User: The target is acetolactate synthase from Aliishimia ponticola.

Target sequence: MDLPSGVSADLQEVLIDTVGSETWIRFRFIAPKIARDSDSAPDFAMLEPDFSHLCVNLAVPYLQNYELEPDKVVISMSDRAVKFGLSDPDATQYFEQFRVEKGDCIWEGF

Starting binder: MLTLKEALEELKKEVKTKEEFTKSLEEKFKELKKSGGGYSVKGFEFSEYRDSLYIQLIVEDENDSYILSLRIR

The two are predicted to dock like this:
Amino acid sequence: MDLPSGVSADLQEVLIDTVGSETWIRFRFIAPKIARDSDSAPDFAMLEPDFSHLCVNLAVPYLQNYELEPDKVVISMSDRAVKFGLSDPDATQYFEQFRVEKGDCIWEGF
Amino acid sequence: MLTLKEALEELKKEVKTKEEFTKSLEEKFKELKKSGGGYSVKGFEFSEYRDSLYIQLIVEDENDSYILSLRIR
């Protein structure tokens, strides 16, 4: 999927977790161009709209298609495949958290 | 006796890098098990920009899962 920053991201996996009384759904993407050792890597500020774009245009349709109603959505982006629960010190990794209301993604900062 | 809350606070104090987090996490969960805790790590991932390192960690016991949002730096 081509993103507002000019980066292309591919979905690696979708993880669904029930955490207490909440359901969290994590959409993990791979985008090689975000590697921070690349001469053409965008600044994080240029990537921020990409997370909302992925949430609205990929996550929300996925939720609707599978009739899922999570309390939280996490959009994760890495320059390479990293297993959930492993560390790769060379990987460039970002995530952003959202709440979804009526097809809108509401950013929840840290 | 080490509690989950205490283990996480120790992690935040001890860890500065992604590599240190993995090693320290393994050590703390071994200690929790020896103290009678039934917790295991389901997974985690990082978000790192500028000088900040953020972690979302999922821990589970027999019945429940817990998500923990940590800021290391």

Reply: However plausible they look, all the structures and binding effects here are computed, not measured.

User: The first trial is T22S, where the binder's helical Thr22 grazes target Ser87. Hypothetically, would it make binding worse or better?

Reply: Neither, in the prediction. Ser22 grazes the same residue, so the missing methyl probably contributes little. The starting design remains the incumbent.

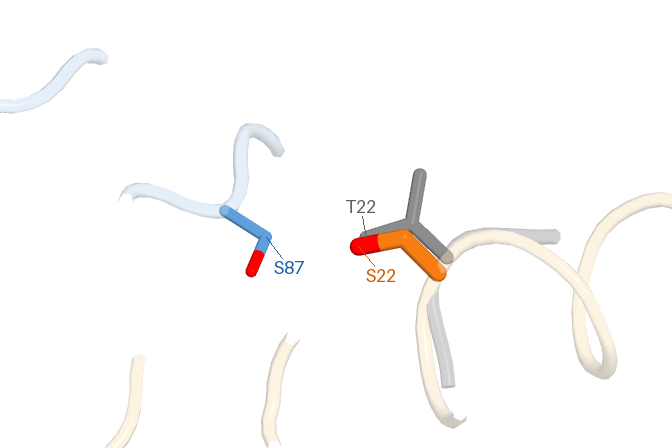
T22S beside target Ser87, with the old side chain gray, the new one orange and the target blue. Each close-up shows one of several predicted models, with close polar atoms joined by dashes; some don't hold up in repeat predictions, and the text doesn't count them.

User: On the binder's strands, Tyr49 rests against target Phe44 and Tyr94, and Ile55 brushes target Phe95. Y49K/I55A: keep or toss?

Reply: Keep; predicted binding improves, making this the incumbent. Lys49 retains both aromatic neighbors and adds a salt bridge to target Glu96, while Ala55 still brushes Phe95. Lysine's long, charge-tipped chain plausibly suits this mixed patch, though neither replacement is tested alone.

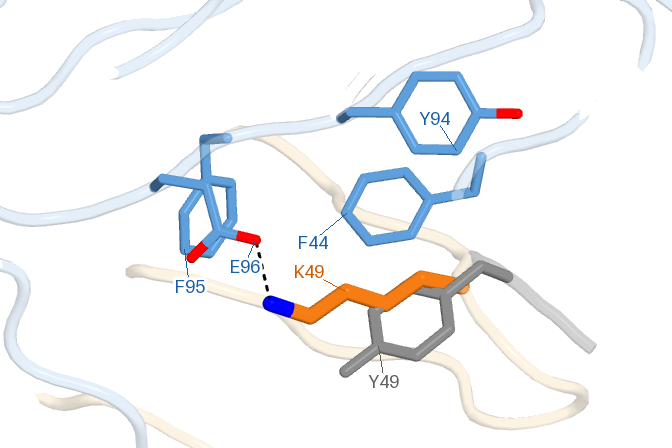
Y49K with target Phe44, Tyr94, Phe95 and Glu96.

User: The binder's first-strand Phe46 lies against target Ser87, and its loop residue Arg50 pairs with target Glu48. Briefly, how does F46W/R50G change binding?

Reply: It erodes predicted binding. Trp46 hydrogen-bonds to Ser87 and reaches target Gln93, but Gly50 loses the salt bridge, and binder Lys18 loses hydrogen bonds to target Asp88 and Gln93. Either the larger ring or the missing charge could be responsible.

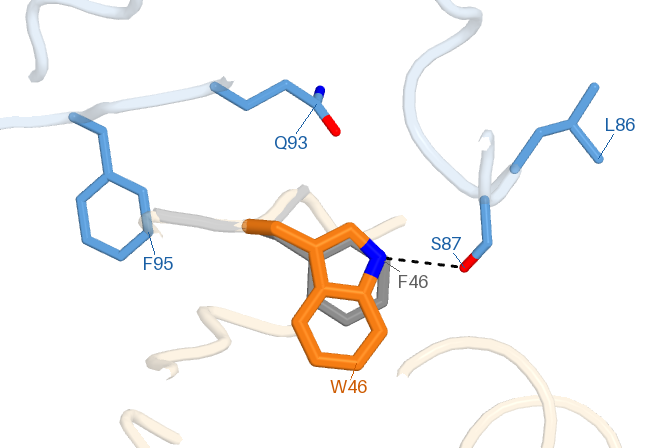
F46W with target Leu86, Ser87, Gln93 and Phe95.

User: The binder's Glu48 forms a salt bridge with target Arg36 and a backbone bond with Gln93; its Ile58 touches target Asp17 and Phe84. With E48W/I58V, would binding get stronger?

Reply: No, it is expected to stay about the same, so the incumbent stands. Trp48 trades the salt bridge for contact with target Tyr94 and keeps the backbone bond. The shorter Val58 retains only Phe84. Gains and losses may cancel.

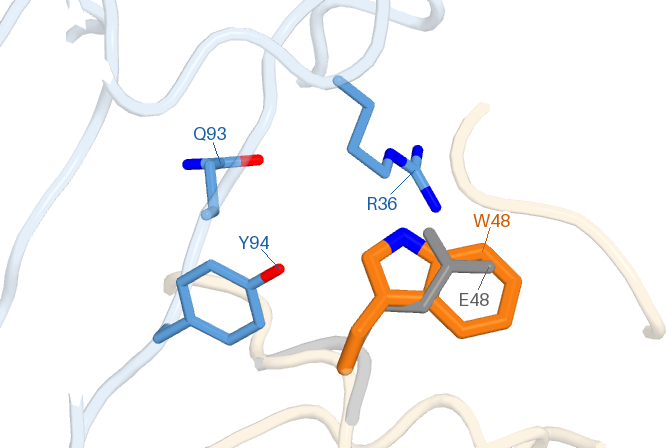
E48W with target Arg36, Gln93 and Tyr94.

User: Neither Leu8, in the binder's first helix, nor its loop residue Asp51 consistently touches the target. Should L8I/D51N be considered a gain-of-binding variant?

Reply: Yes, it gains predicted binding and becomes the incumbent. Neither new residue engages the target, although binder Arg50 now leans against target Phe44. The loop may settle differently, but the contacts don't really explain the gain.

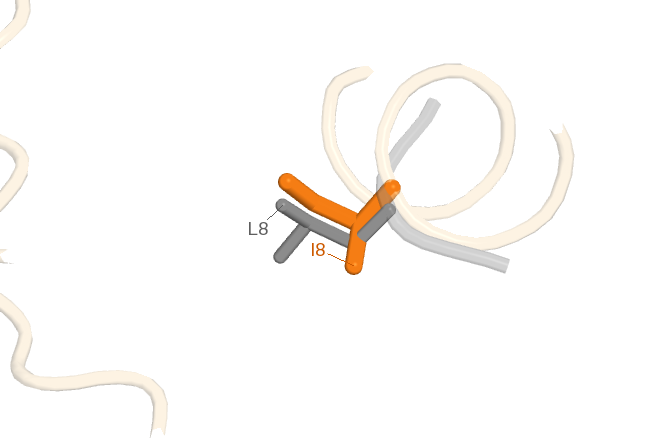
L8I, with no target residue close enough to draw.

User: The binder's helical Glu19 touches target Pro89, and its Phe46 meets Ser87. Would E19I/F46M make binding worse or better?

Reply: Worse, as modelled. Both replacements keep those partners. Binder Lys18 and Thr22 gain hydrogen bonds to target Ser87, while Lys18 loses its bond to Gln93. The helix may sit less favorably, but the cause is unclear.

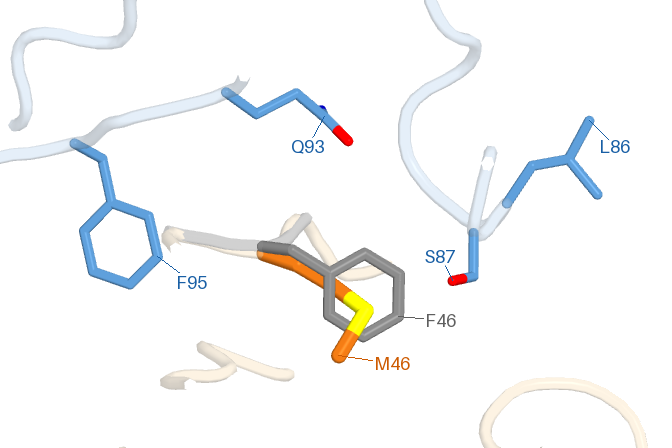
F46M with target Leu86, Ser87, Gln93 and Phe95.

User: Binder Ser47 nestles against target Tyr94 and Phe95, hydrogen-bonding to the latter's backbone. Binder Lys49 contacts target Phe44, Tyr94 and Glu96. S47K/K49Y: keep or toss?

Reply: Toss; predicted binding worsens sharply, and the binder can no longer be placed reliably. Tyr49 was accommodated in the starting design, so suspicion falls on Lys47, which probably cannot fit where the small serine sits.

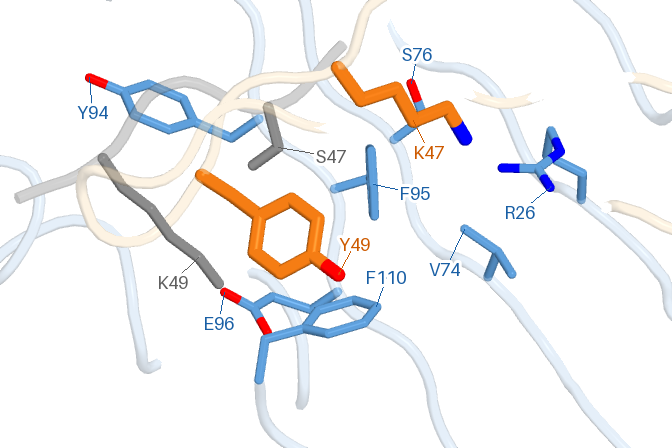
S47K/K49Y laid onto the earlier design's pose, near target Tyr94, Phe95 and Glu96.

User: Binder Lys5 has no lasting target contact. The binder's Phe44 lies along target Gly85 and Leu86, pairing backbones with Gly85. What does K5E/F44Y do to binding?

Reply: It leaves predicted binding as is, and the incumbent stays. Glu5 makes no contact either. Tyr44 preserves the old contacts and adds a hydrogen bond to Gly85's backbone, suggesting that either ring serves here.

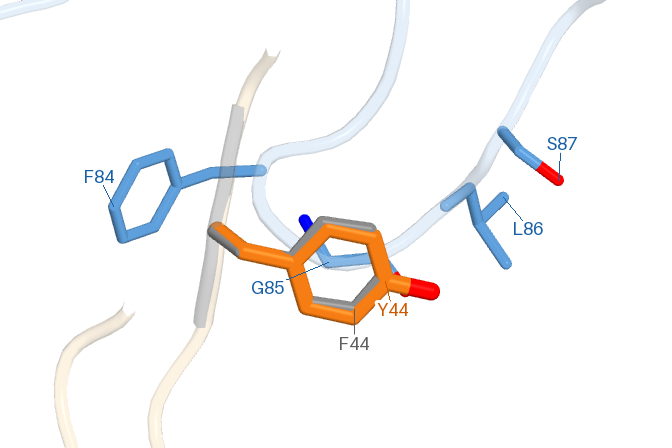
F44Y with target Phe84, Gly85, Leu86 and Ser87.

User: Binder Phe46 sits against target Ser87, and Tyr66, on the binder's third strand, skims target Val19. Would F46Y/Y66Q strengthen binding?

Reply: No, it is predicted to weaken greatly, with no dependable docked arrangement. The added hydroxyl at 46 might be hard to accommodate, or losing Tyr66 might unsettle the binder's fold; this trial cannot separate the two.

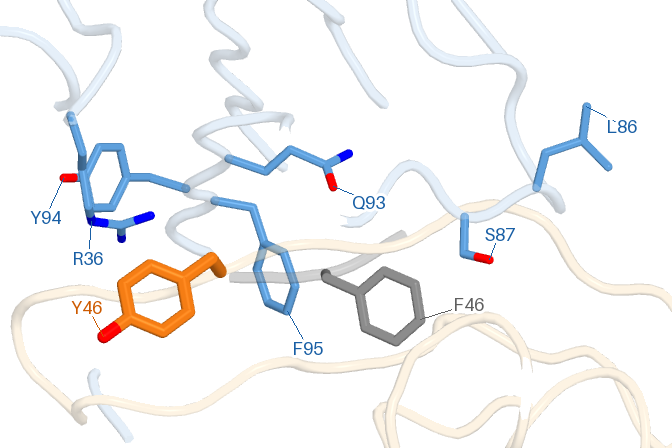
F46Y laid onto the earlier design's pose, near target Ser87, Gln93 and Phe95.

User: The binder's Glu48 now holds target Arg36 through packing, a salt bridge and a backbone hydrogen bond, and pairs backbones with Gln93. Is E48Q a gain-of-binding variant?

Reply: No, it is computed to be neutral and is not carried forward. Gln48 loses the salt bridge but keeps the backbone bonds and adds a hydrogen bond to Gln93's backbone. The charge here appears dispensable.

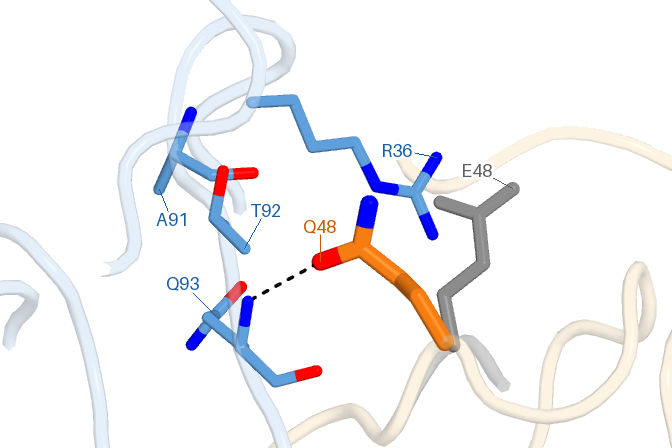
E48Q with target Arg36, Ala91, Thr92 and Gln93.

User: Binder Glu45 forms salt bridges with target Arg26 and Arg28, hydrogen-bonds to Ser76, and touches Phe84 and Phe95. The binder's Glu48 holds Arg36 and Gln93. Would E45S/E48D be worse or better?

Reply: Worse, by prediction. Asp48 keeps its salt bridge and backbone bonds, but Ser45 retains only Phe84. The likely cost is leaving the target's arginines at 26 and 28 without this acidic partner.

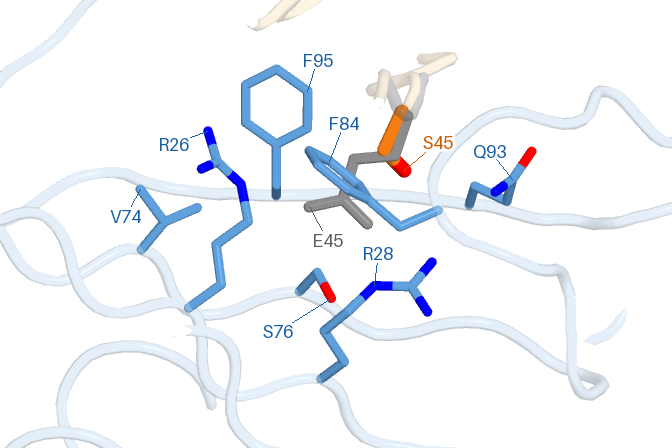
E45S with target Arg26, Arg28, Ser76, Phe84 and Phe95.

User: The binder's Glu19 meets target Pro89, and its Glu48 meets Arg36 and Gln93. E19Y/E48S: keep or toss?

Reply: Toss; modelled binding worsens. Tyr19 leaves Pro89 and only grazes target Ser87, while Ser48 keeps just the backbone bonds. Since position 48 tolerates losing its charge, Tyr19 is a reasonable suspect, though serine's small size could also matter.

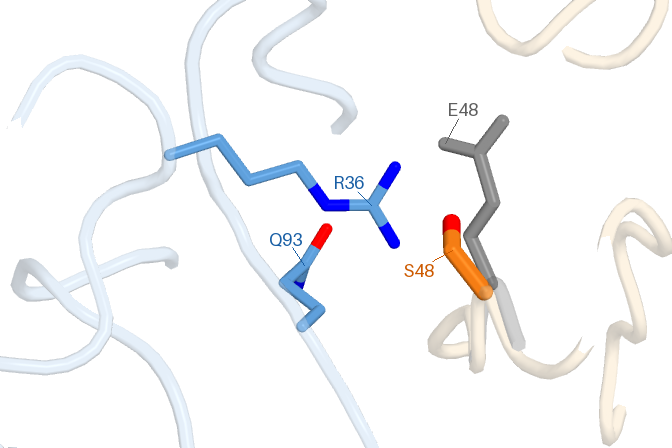
E48S with target Arg36 and Gln93.

User: The binder's helical Lys30 makes no regular target contact, while its Glu48 engages Arg36 and Gln93. How does K30E/E48D change binding?

Reply: Predicted binding is essentially unchanged, as is the incumbent. Glu30 stays clear of the target, and Asp48 keeps the salt bridge and backbone bonds. This tolerance of aspartate points to E45S as the costly half of E45S/E48D.

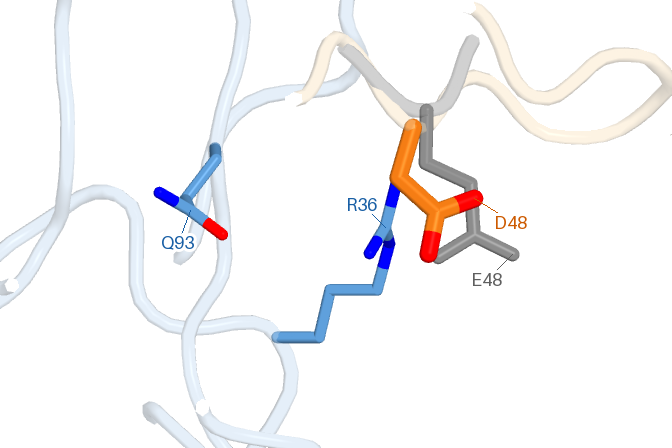
E48D with target Arg36 and Gln93.

User: Ser69, on the binder's third strand, touches target Phe110. If the binder carried S69L, would binding get stronger?

Reply: Yes, it is predicted to, and this becomes the incumbent. Leu69 reaches both Phe110 and target Phe95, probably filling a greasy gap that serine leaves open. Binder Arg50 also exchanges its contact with target Phe44 for a hydrogen bond to Phe110's backbone.

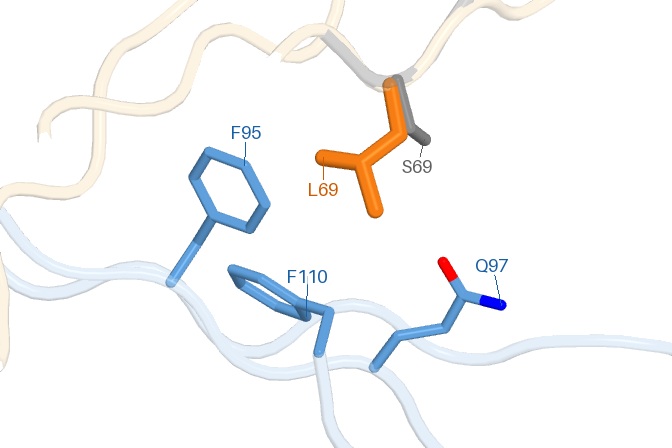
S69L with target Phe95, Gln97 and Phe110.

User: The binder's helical Lys18 hydrogen-bonds to target Gln93 and the backbones of Asp88 and Ala91. Its Lys49 touches target Phe44, Tyr94 and Phe110 and pairs with Glu96. Does K18T/K49W count as a gain?

Reply: No, it loses predicted binding. Thr18 merely brushes target Ser87 and Pro89, apparently too short for those hydrogen bonds. Trp49 keeps Phe44 and Phe110 but gives up Tyr94 and the salt bridge. Both losses may contribute.

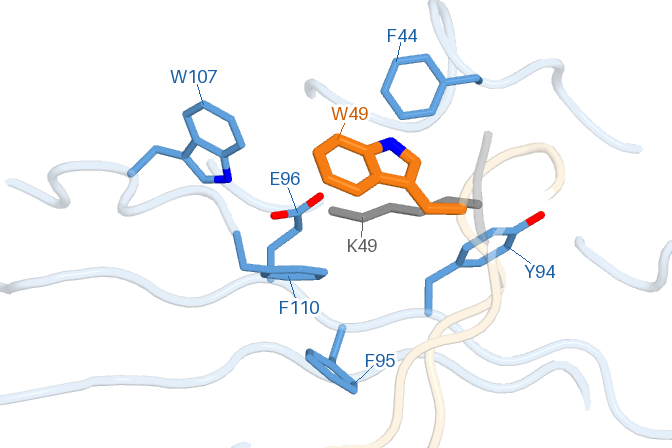
K49W with target Phe44, Tyr94, Glu96 and Phe110.

User: Binder Lys18 bonds to target Asp88, Ala91 and Gln93, and binder Phe46 adjoins Ser87. Would K18Y/F46N make binding worse or better?

Reply: Far worse in the prediction, which yields no trustworthy placement. Tyrosine is unlikely to reproduce lysine's hydrogen bonds, and asparagine lacks phenylalanine's hydrophobic bulk. Either could undo the fit against this target loop.

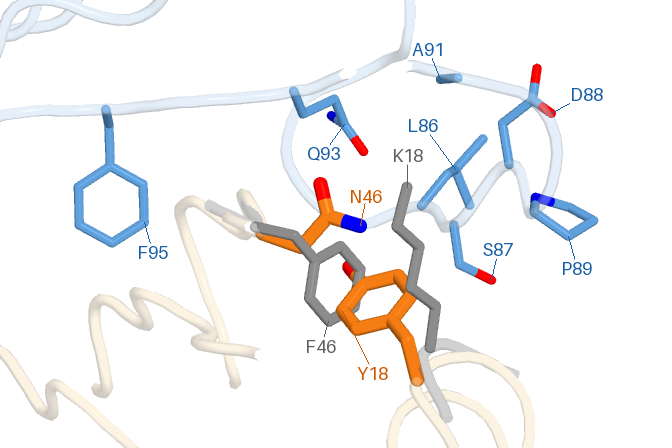
K18Y/F46N laid onto the earlier design's pose, near target Ser87, Asp88, Ala91 and Gln93.

User: Gly43, on the binder's first strand, lightly touches target Phe84 and Gly85. G43Y: keep or toss?

Reply: Toss; computed binding falls steeply. Tyr43 contacts target Leu15, Arg26 and Phe84 and hydrogen-bonds to Arg28, but binder Glu45 loses its packing against Arg26 and Phe84. The ring seems to intrude on the glutamate's site, so added contacts need not mean a better fit.

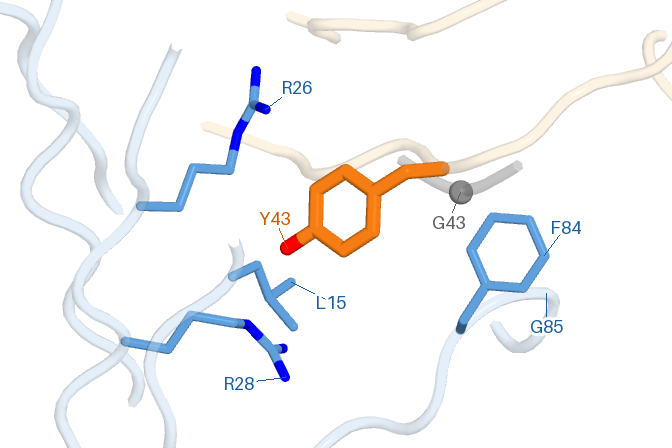
G43Y with target Leu15, Arg26, Arg28 and Phe84.

User: Binder Lys49 spans target Phe44, Tyr94, Phe110 and Glu96, and binder Leu69 touches Phe95 and Phe110. What does K49H/L69V do to binding?

Reply: It erodes predicted binding. His49 loses Tyr94 and offers Glu96 a hydrogen bond instead of a salt bridge. Val69, like the original serine, misses Phe95. Reach probably matters at both positions, though their shares cannot be separated.

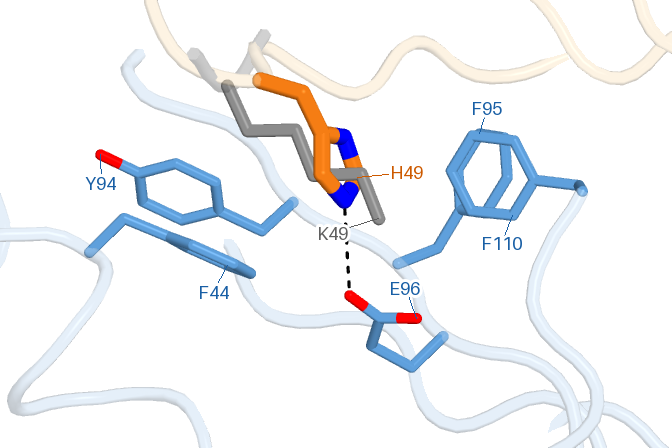
K49H with target Phe44, Tyr94, Glu96 and Phe110.

User: Which design comes out best?

Reply: The incumbent carrying L8I/Y49K/D51N/I55A/S69L, whose predicted binding is far better than the starting design's, with a confidently modelled interface.

Final binder: MLTLKEAIEELKKEVKTKEEFTKSLEEKFKELKKSGGGYSVKGFEFSEKRNSLYAQLIVEDENDSYILLLRIR

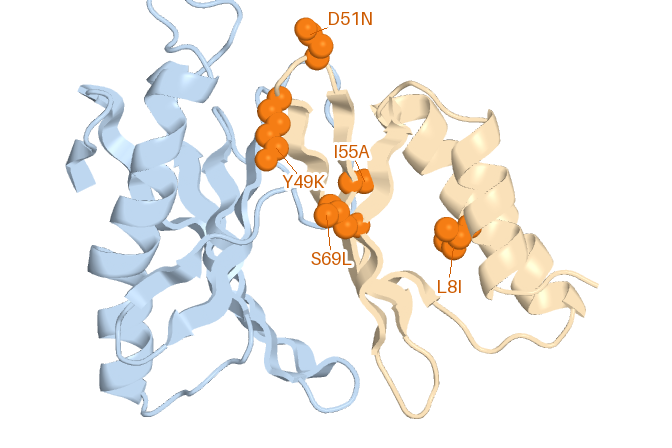
The final complex, with the target pale blue, the binder pale orange and side chains that differ from the start as orange spheres.

User: What does this target want from a binder?

Reply: The predictions favor an interface centered on the binder's first strand, with backbone bonds from positions 44 and 48 to target Gly85 and Gln93. Along that strand they favor glycine at 43, an aromatic ring at 44, glutamate at 45 for target Arg26 and Arg28, phenylalanine at 46, a small serine at 47, and lysine at 49 for target Glu96 and its aromatic neighbors. Position 48 accepts several side chains.

Elsewhere they favor leucine at 69, reaching target Phe95 and Phe110, and lysine at 18, bonding to the target's Asp88, Ala91 and Gln93. Binder Gln56, Ile58 and Ile67 add contacts, though none is varied alone.

They disfavor bulk at 43 and probably 47, shorter side chains at 18, 45 and 69, rings at 49, and replacing Glu19 or Phe46. Only the preferences at 43 and 69 and the tolerance at 48 have support from single replacements; the rest are inferred from paired ones.